# Side-chain swaps in a minibinder for a HicA family toxin

The target is a type II toxin-antitoxin system HicA family toxin from Sphingobacteriaceae.

Target sequence: MLTITNHTLEKLEMLLKTAGYRVRYEKGNFKTGACLLQSSRVVVVNKFANLESKIASVAELARTLEIDHNLLDDKQVAFLHQLKQTTLQL

Starting minibinder, 68 residues: QTEEERNQEAINGILIFARFFVEEDIEKSSREETVDFIVRSYQAMRKLGASKEQIKELLDIFADFLNQ

Computed backbone of the complex, before any changes:
Amino acid sequence: MLTITNHTLEKLEMLLKTAGYRVRYEKGNFKTGACLLQSSRVVVVNKFANLESKIASVAELARTLEIDHNLLDDKQVAFLHQLKQTTLQL
Amino acid sequence: QTEEERNQEAINGILIFARFFVEEDIEKSSREETVDFIVRSYQAMRKLGASKEQIKELLDIFADFLNQ
């Protein structure tokens, strides 16, 4: 279970950054997502979303994006496993 | 949220990625990579039902590149 705090969002951001993704915040009418169009490793987060929505959307990206576990430290691997376990309950 | 609303959000996302590409990546990219980005962006936007105005916005983002 993810706690709705800025620390949780920072952990998610760091997980993606360590996996090689650039994380950007932008205003607009769009859904937080990763670039659809190639090996460009960019995630854009909707700045207008509240903290809970930001955490939910970035966690979903971390569950679905290809992440090489060899790039992560042990704590990050455990965190990623925790994130993936929650999707199995849907 | 309707399929049309999801599609419009996706189109807006593509345009945001395009602006980011021009701002941060285009000068580090080959001409071939840039053309590929434009073509794939256009194709994705067309599949999502983008308007002529939205397609024009994509082309405007790349105007300096396209006019060389």
């Amino acid at each position: 279970m993810l706690t709705i705090t800025n620390h949780t969002l920072e952990k998610l951001e760091m997980l993606l950054k360590t996996a090689g993704y650039r994380v950007r915040y932008e205003k607009g009418n769009f859904k937080t997502g990763a670039c659809l169009l190639q090996s460009s490793r960019v995630v854009v987060v909707n700045k207008f979303a509240n903290l809970e929505s930001k955490i939910a959307s970035v966690a979903e990206l971390a569950r679905t994006l290809e992440i090489d576990h060899n790039l992560l430290d042990d704590k990050q691997v455990a965190f990623l496993h925790q994130l993936k376990q929650t999707t199995l309950q849907l | 949220q309707t399929e049309e609303e999801r599609n419009q959000e996706a189109i807006n996302g593509i345009l945001i990625f395009a602006r980011f590409f021009v701002e941060e990546d285009i000068e580090k990219s080959s001409r071939e990579e840039t053309v590929d980005f434009i073509v794939r962006s256009y194709q994705a936007m067309r599949k999502l039902g983008a308007s002529k105005e939205q397609i024009k916005e994509l082309l405007d983002i790349f105007a300096d590149f396209l006019n060389q």

Nothing here has been measured at the bench: all structures and all effects on binding are computed predictions.

Mutant 1. The swap Glu9→Gln, in the binder's first helix, makes predicted binding stronger than in the starting design. Glutamate lies against Asn29 and Phe30 in a target loop; glutamine keeps both contacts and adds a hydrogen bond to Asn29. An amide can donate a hydrogen bond where a carboxylate only accepts, which may explain the gain. This mutant becomes the parent, the best design so far, on which further swaps are made.

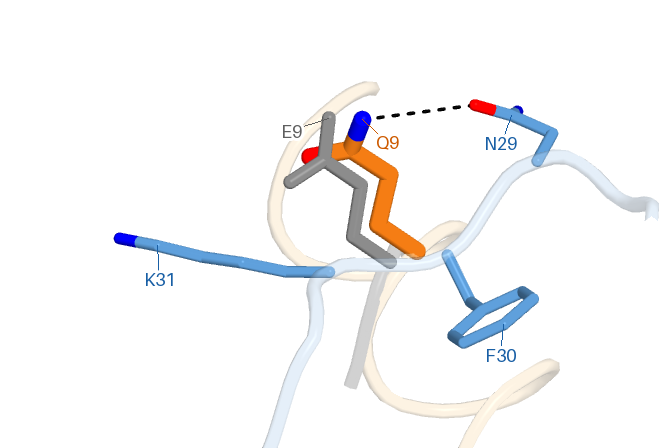
Glu9→Gln, with the old side chain gray, the new one orange, and target Asn29, Phe30 and Lys31 blue. Here and below, any dashes link polar atoms that lie close in one sampled model; only those that persist from model to model count as bonds in the text.

Mutant 2. Ile16→Leu + Phe21→Ile, both in helix 1, is computed to be highly unfavorable. Leu16 meets target Phe30 and Val44 as isoleucine does. Phe21 only grazes target Ser40, whereas Ile21 rests on target Leu37, and binder Ser29 and Glu33 gain hydrogen bonds to target Ser40 and Ser39, respectively. These contacts do not explain the loss, and neither swap can be singled out.

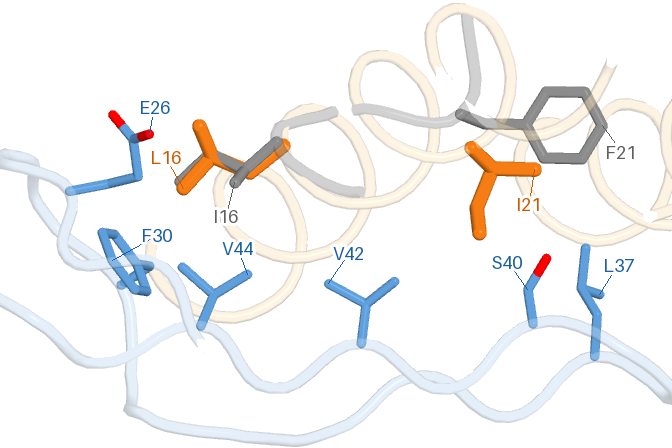
Ile16→Leu + Phe21→Ile, with target Phe30, Leu37, Ser40 and Val44.

Mutant 3. With Phe20→Pro, predicted binding is much weaker. The parent's ring lies across Arg24, Glu26 and Val44 on the target's strands, but the mutant cannot be placed reliably on the target. Proline removes that broad surface and lacks the backbone NH that a helix uses for hydrogen bonding, so it probably distorts helix 1.

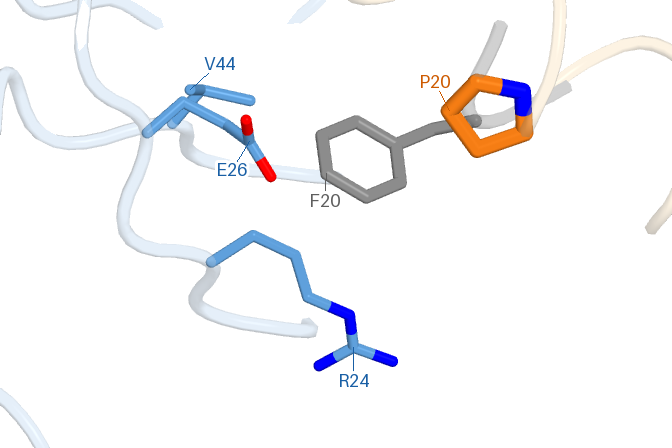
Phe20→Pro beside target Arg24, Glu26 and Val44.

Mutant 4. Gln9→Leu weakens predicted binding sharply. Glutamine touches target Asn29 and Phe30 and hydrogen-bonds to the former; with leucine, no dependable binding mode emerges. Leucine is similar in bulk but has no polar group, which suggests that this part of the target loop prefers a polar neighbor.

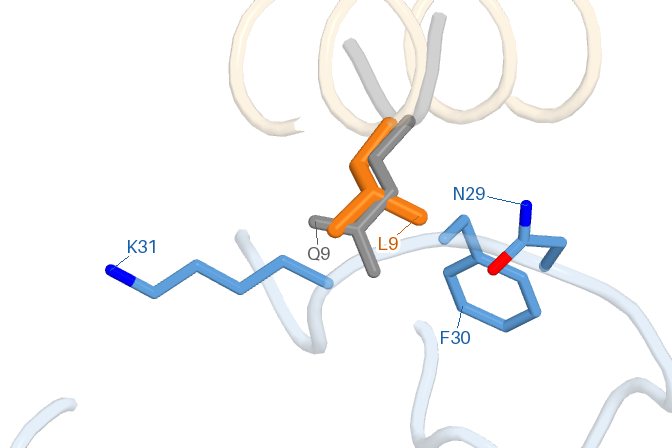
Gln9→Leu next to target Asn29, Phe30 and Lys31.

Mutant 5. The triple swap Phe17→Met + Asp25→Glu + Asp36→Lys is computed to be very unfavorable. In the parent, Phe17 covers target Ala34, Cys35, Val42 and Val44, Asp25 forms a salt bridge with target Arg22, and Asp36 in helix 2 has no consistent partner. The mutant's position on the target is uncertain. Trading a flat ring for a flexible chain on a nonpolar patch could be costly, but so could the longer acid or the charge reversal.

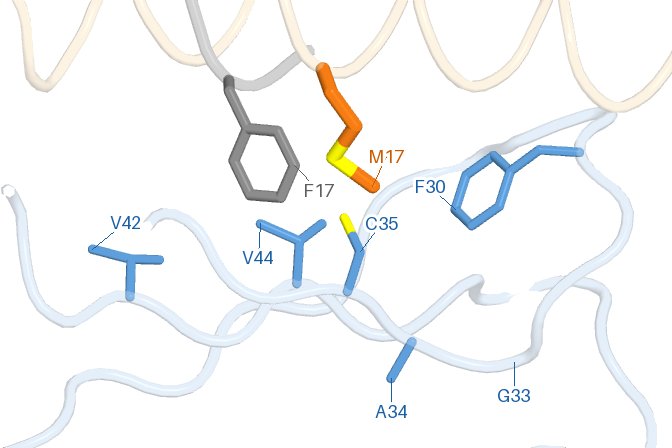
Phe17→Met, with target Ala34, Cys35, Val42 and Val44.

Mutant 6. For Phe21→Leu + Glu24→Tyr + Asp25→Ser, all in helix 1, predicted binding is far weaker. The parent's Phe21 hardly reaches target Ser40, but its Glu24 pairs with target Arg22 and Arg24, and its Asp25 with Arg22. The mutant yields no trustworthy complex. Removing both negative charges opposite the arginines is a plausible cause, though the swaps are not tested separately.

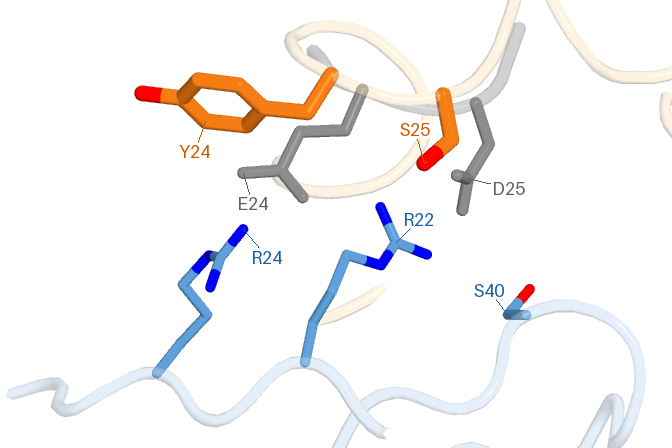
Glu24→Tyr + Asp25→Ser opposite target Arg22, Arg24 and Ser40.

Mutant 7. Glu3→Leu + Gly13→Leu, both in helix 1, makes predicted binding much stronger. Position 3 has no lasting contact with either side chain. Gly13 just brushes target Phe30, while Leu13 settles against both Phe30 and Val44, and binder Asp25 gains a hydrogen bond to target Ser40. Filling a nonpolar gap is the likeliest explanation, and leucine also suits a helix better than glycine, but a share for Leu3 cannot be excluded. Both swaps pass into the new parent.

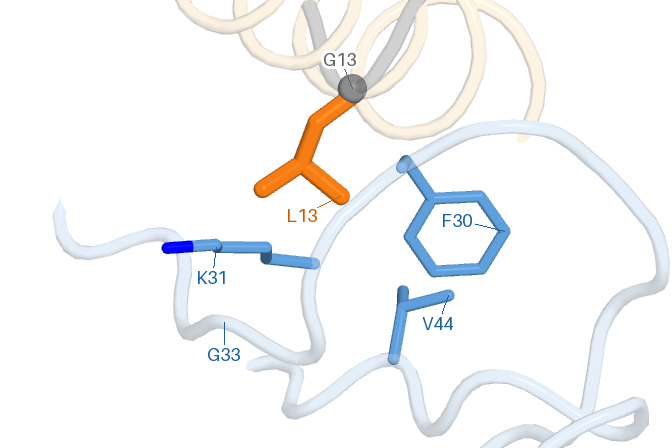
Gly13→Leu, with target Phe30, Lys31, Gly33 and Val44.

Mutant 8. Phe17→Leu + Glu24→Tyr is computed to be strongly unfavorable. The parent's Phe17 spans target Gly33, Ala34, Cys35, Val42 and Val44, and its Glu24 bridges target Arg22 and Arg24. The mutant has no well-defined placement. Leucine offers less surface than the ring, and tyrosine lacks the acid's charge, so either swap or both may be responsible.

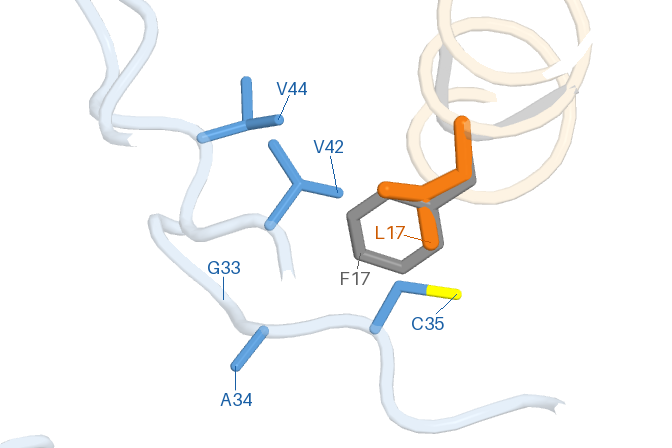
Phe17→Leu among target Gly33, Ala34, Cys35, Val42 and Val44.

Mutant 9. After Asp36→His in helix 2, predicted binding is much weaker. In the current parent, Asp36 hydrogen-bonds to Gln38 in a target loop. The histidine mutant cannot be docked with confidence. A bulkier, mostly neutral ring may be a poor substitute for the small carboxylate in this setting.

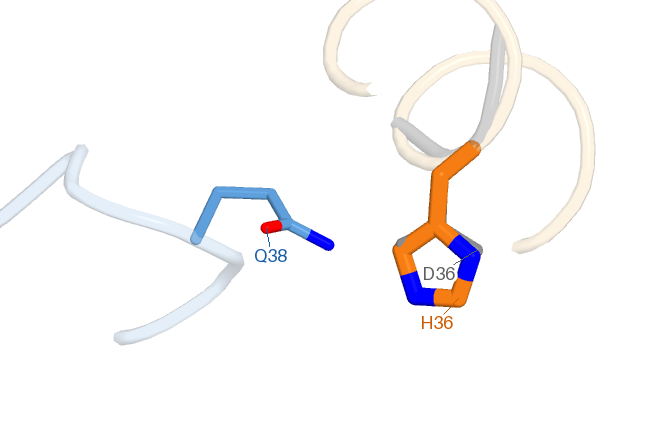
Asp36→His beside target Gln38.

Mutant 10. Asp36→Asn is computed to be very unfavorable as well. Asparagine keeps the shape of aspartate and could in principle still hydrogen-bond to target Gln38, yet no reliable complex results. Taken with mutant 9, this suggests that the negative charge at position 36 matters in this particular parent.

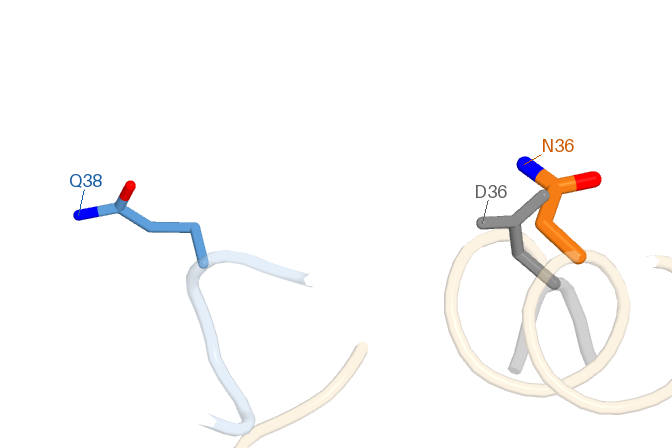
Asp36→Asn beside target Gln38.

Mutant 11. With Arg6→Glu + Lys28→Asp in helix 1, predicted binding is far weaker. Neither position holds a steady contact with the target before or after. Elsewhere, binder Asp25 loses its salt bridge to target Arg22 and its hydrogen bond to Ser40, while binder Phe21 gains contact with target Leu37. The damage appears indirect: one more acid near the binder's Glu24 and Asp25 may disturb them, although the reversal at position 6 could also contribute.

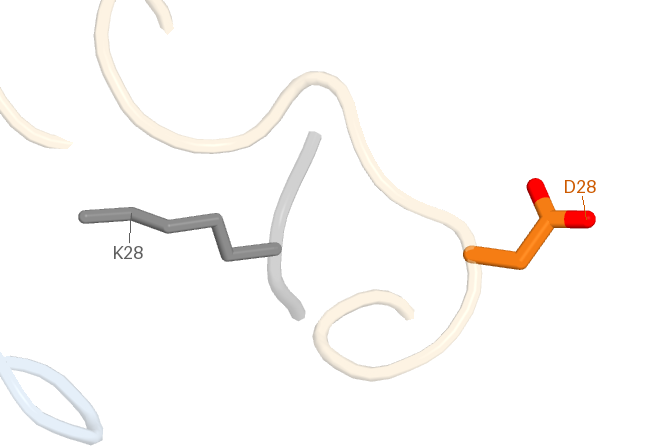
Lys28→Asp on the binder, with no target residue near enough to draw.

Mutant 12. Ile16→Gln + Phe37→Trp, one swap in each of the first two helices, greatly weakens predicted binding. The parent's Ile16 nestles among target Glu26, Phe30 and Val44, and its Phe37 leans on target Leu37. How the mutant would sit is unresolved. A polar amide may be ill suited to the largely nonpolar first site, or the larger indole may crowd the second.

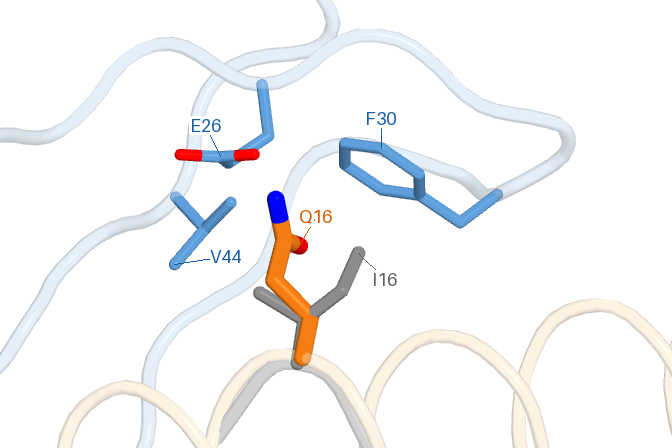
Ile16→Gln, with target Glu26, Phe30 and Val44.

Mutant 13. Glu24→Asp + Ser41→Trp leaves predicted binding about the same. The shorter Asp24 retains the salt bridges to target Arg22 and Arg24, suggesting that charge matters more here than reach. In helix 2, Trp41 touches target Leu37 where serine has no regular partner, and binder Glu33 gains a hydrogen bond to target Ser39. The added contacts bring no net benefit, and the parent is retained.

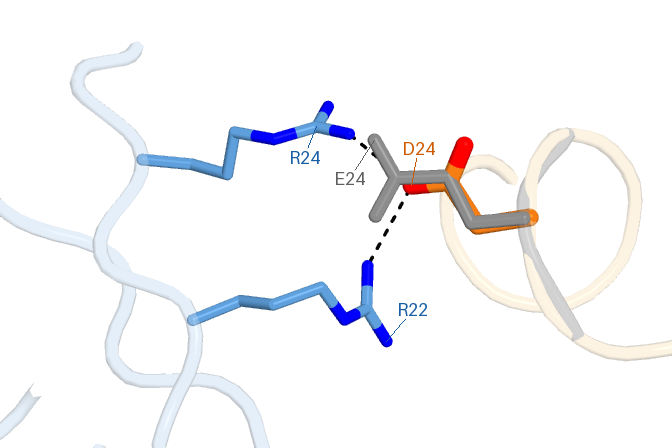
Glu24→Asp opposite target Arg22 and Arg24.

Mutant 14. Asn12→Arg in helix 1 is computed to be highly unfavorable. Asparagine hydrogen-bonds to the backbone of target Asn29, while the arginine mutant finds no convincing orientation. A bond to the main chain sets tight limits on distance and angle, which the much longer, charged side chain probably cannot meet.

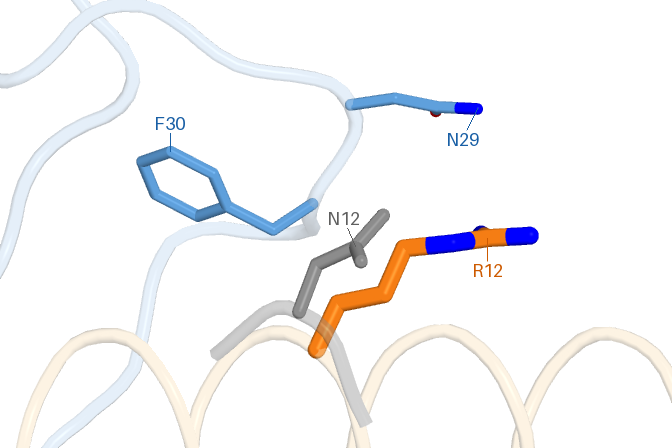
Asn12→Arg next to target Asn29 and Phe30.

Mutant 15. For Arg40→Trp in helix 2, predicted binding is much weaker. The parent's arginine lies against target Leu37, and the mutant's contacts cannot be assigned reliably. Although tryptophan is more hydrophobic, its rigid rings may not fit where a flexible side chain does; the lost charge could matter too.

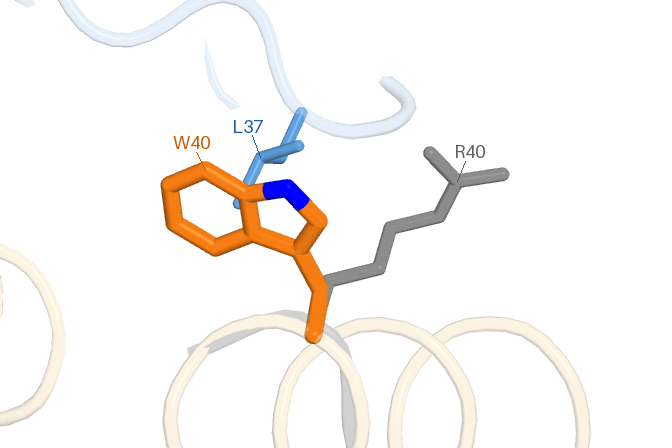
Arg40→Trp beside target Leu37.

Mutant 16. Ala44→Leu, further along helix 2, is computed to be strongly unfavorable. Neither residue makes a persistent contact with the target, so the interface offers no explanation. The larger side chain might disturb the binder's own packing, but that is conjecture.

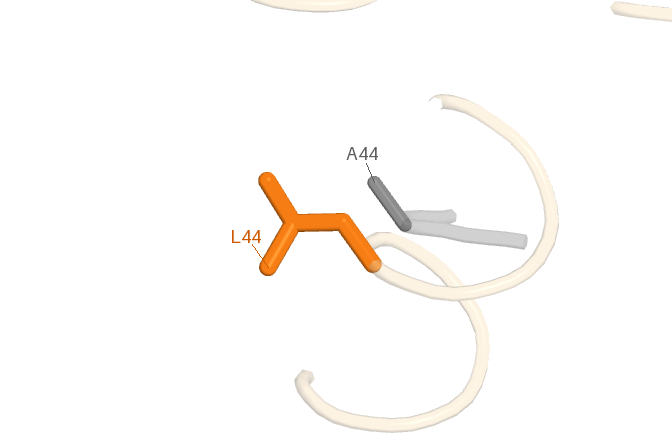
Ala44→Leu on the binder, with no target residue within drawing range.

Mutant 17. Leu13→Phe makes predicted binding far weaker. The ring keeps leucine's contacts with target Phe30 and Val44 and extends to Gly33 and Ala34. One helical turn away, binder Phe17 gives up target Ala34 and Val44 and meets Leu37 instead. The two rings seem to compete for one patch, although this exchange of contacts does not by itself account for so large a loss.

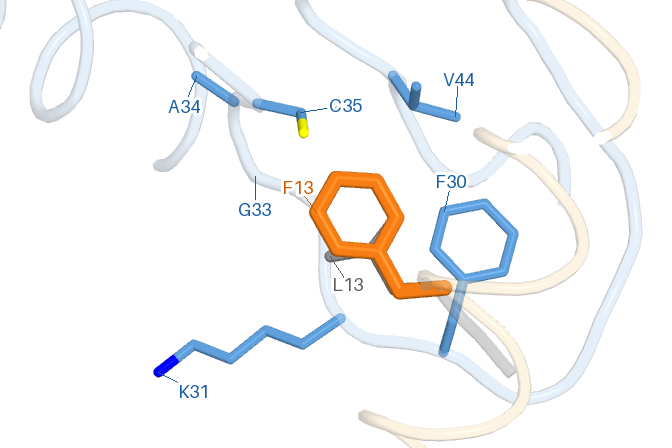
Leu13→Phe, with target Phe30, Gly33, Ala34 and Val44.

Mutant 18. Leu13→Phe + Phe20→Ile + Asp36→Asn is computed to be favorable, and all three swaps enter the parent. Phe13 now covers target Phe30, Gly33, Ala34, Cys35 and Val44. Ile20 keeps only target Arg24, relinquishing Glu26 and Val44, and Asn36 loses the hydrogen bond to target Gln38. Binder Phe17 shifts as in mutant 17 and is joined on target Leu37 by Phe21, while binder Ile16 leaves Val44 and binder Glu33 bonds to the backbone of Gln38. Two of these swaps are very unfavorable alone, so their effects do not simply add. Perhaps the smaller residue at 20 lets the helix settle around the new ring, but Phe20→Ile is never tested alone.

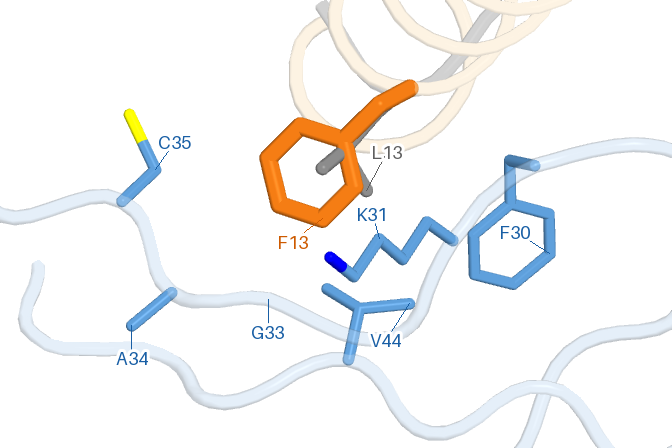
Leu13→Phe within the triple swap, with target Phe30, Gly33, Ala34, Cys35 and Val44.

Mutant 19. With Gln9→Glu + Phe13→Leu + Ile16→Val, predicted binding is weaker. Glu9 lacks the hydrogen bond to target Asn29, Leu13 reaches only target Phe30 and Val44, and Val16 adds Val44 to its contacts with target Glu26 and Phe30. Binder Phe17 returns to target Ala34 and Val44, both it and Phe21 leave Leu37, and binder Glu33 loses its bond to the Gln38 backbone. A new salt bridge from binder Glu23 to target Arg24 apparently does not compensate. Mutant 1 suggests that position 9 explains part of the loss, and the parent stands.

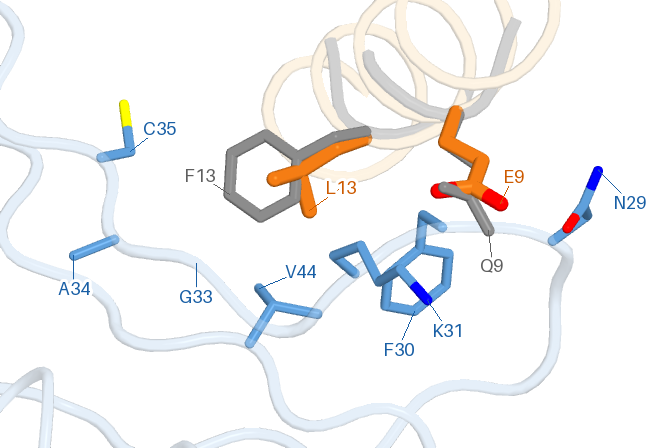
Phe13→Leu + Gln9→Glu, with target Asn29, Phe30, Gly33, Ala34, Cys35 and Val44.

The best design overall is mutant 18, whose predicted binding is much stronger than that of the start and whose interface is modelled with confidence. It carries Glu3→Leu + Glu9→Gln + Gly13→Phe + Phe20→Ile + Asp36→Asn.

Final sequence: QTLEERNQQAINFILIFARIFVEEDIEKSSREETVNFIVRSYQAMRKLGASKEQIKELLDIFADFLNQ

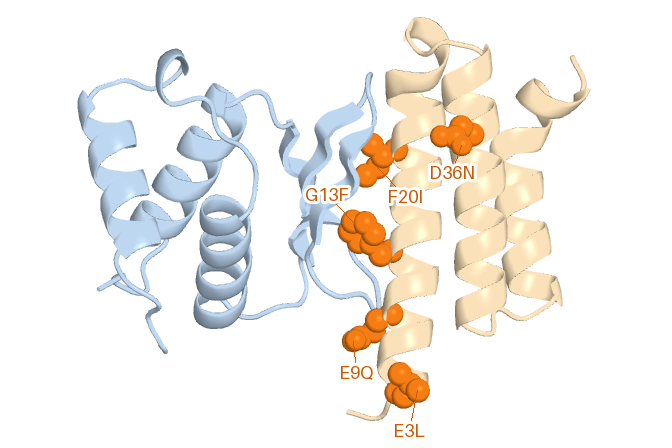
The final complex, with the target pale blue, the binder pale orange, and side chains that differ from the start as orange spheres.

For this target, the predictions favor a nonpolar stripe on binder helix 1, formed by positions 13, 16, 17, 20 and 21 and laid over target Phe30, Gly33 to Cys35, Leu37, Val42 and Val44. Position 13 does best with a sizable hydrophobic side chain: leucine alongside Phe20 and Asp36, or phenylalanine alongside Ile20 and Asn36. Ile16 and Phe17 are worth keeping, although their replacements appear only in combinations.

Polar contacts flank the stripe. At one end, the predictions favor the amides Gln9 and Asn12 for hydrogen bonds to target Asn29. At the other, they favor acids at 24 and 25 facing the target's Arg22 and Arg24 pair, with either glutamate or aspartate apparently serving at 24. From helix 2, Glu33 hydrogen-bonds to target Gln38 and Ser39, and Phe37 rests on target Leu37.

The predictions argue against proline at binder position 20, leucine at 9 or 44, arginine at 12 and tryptophan at 40, and against combinations that remove the acid at 24 or reverse the charges at 6 and 28. Phe13 and Asn36 are each disfavored as a lone swap and are favored only as a set with Ile20.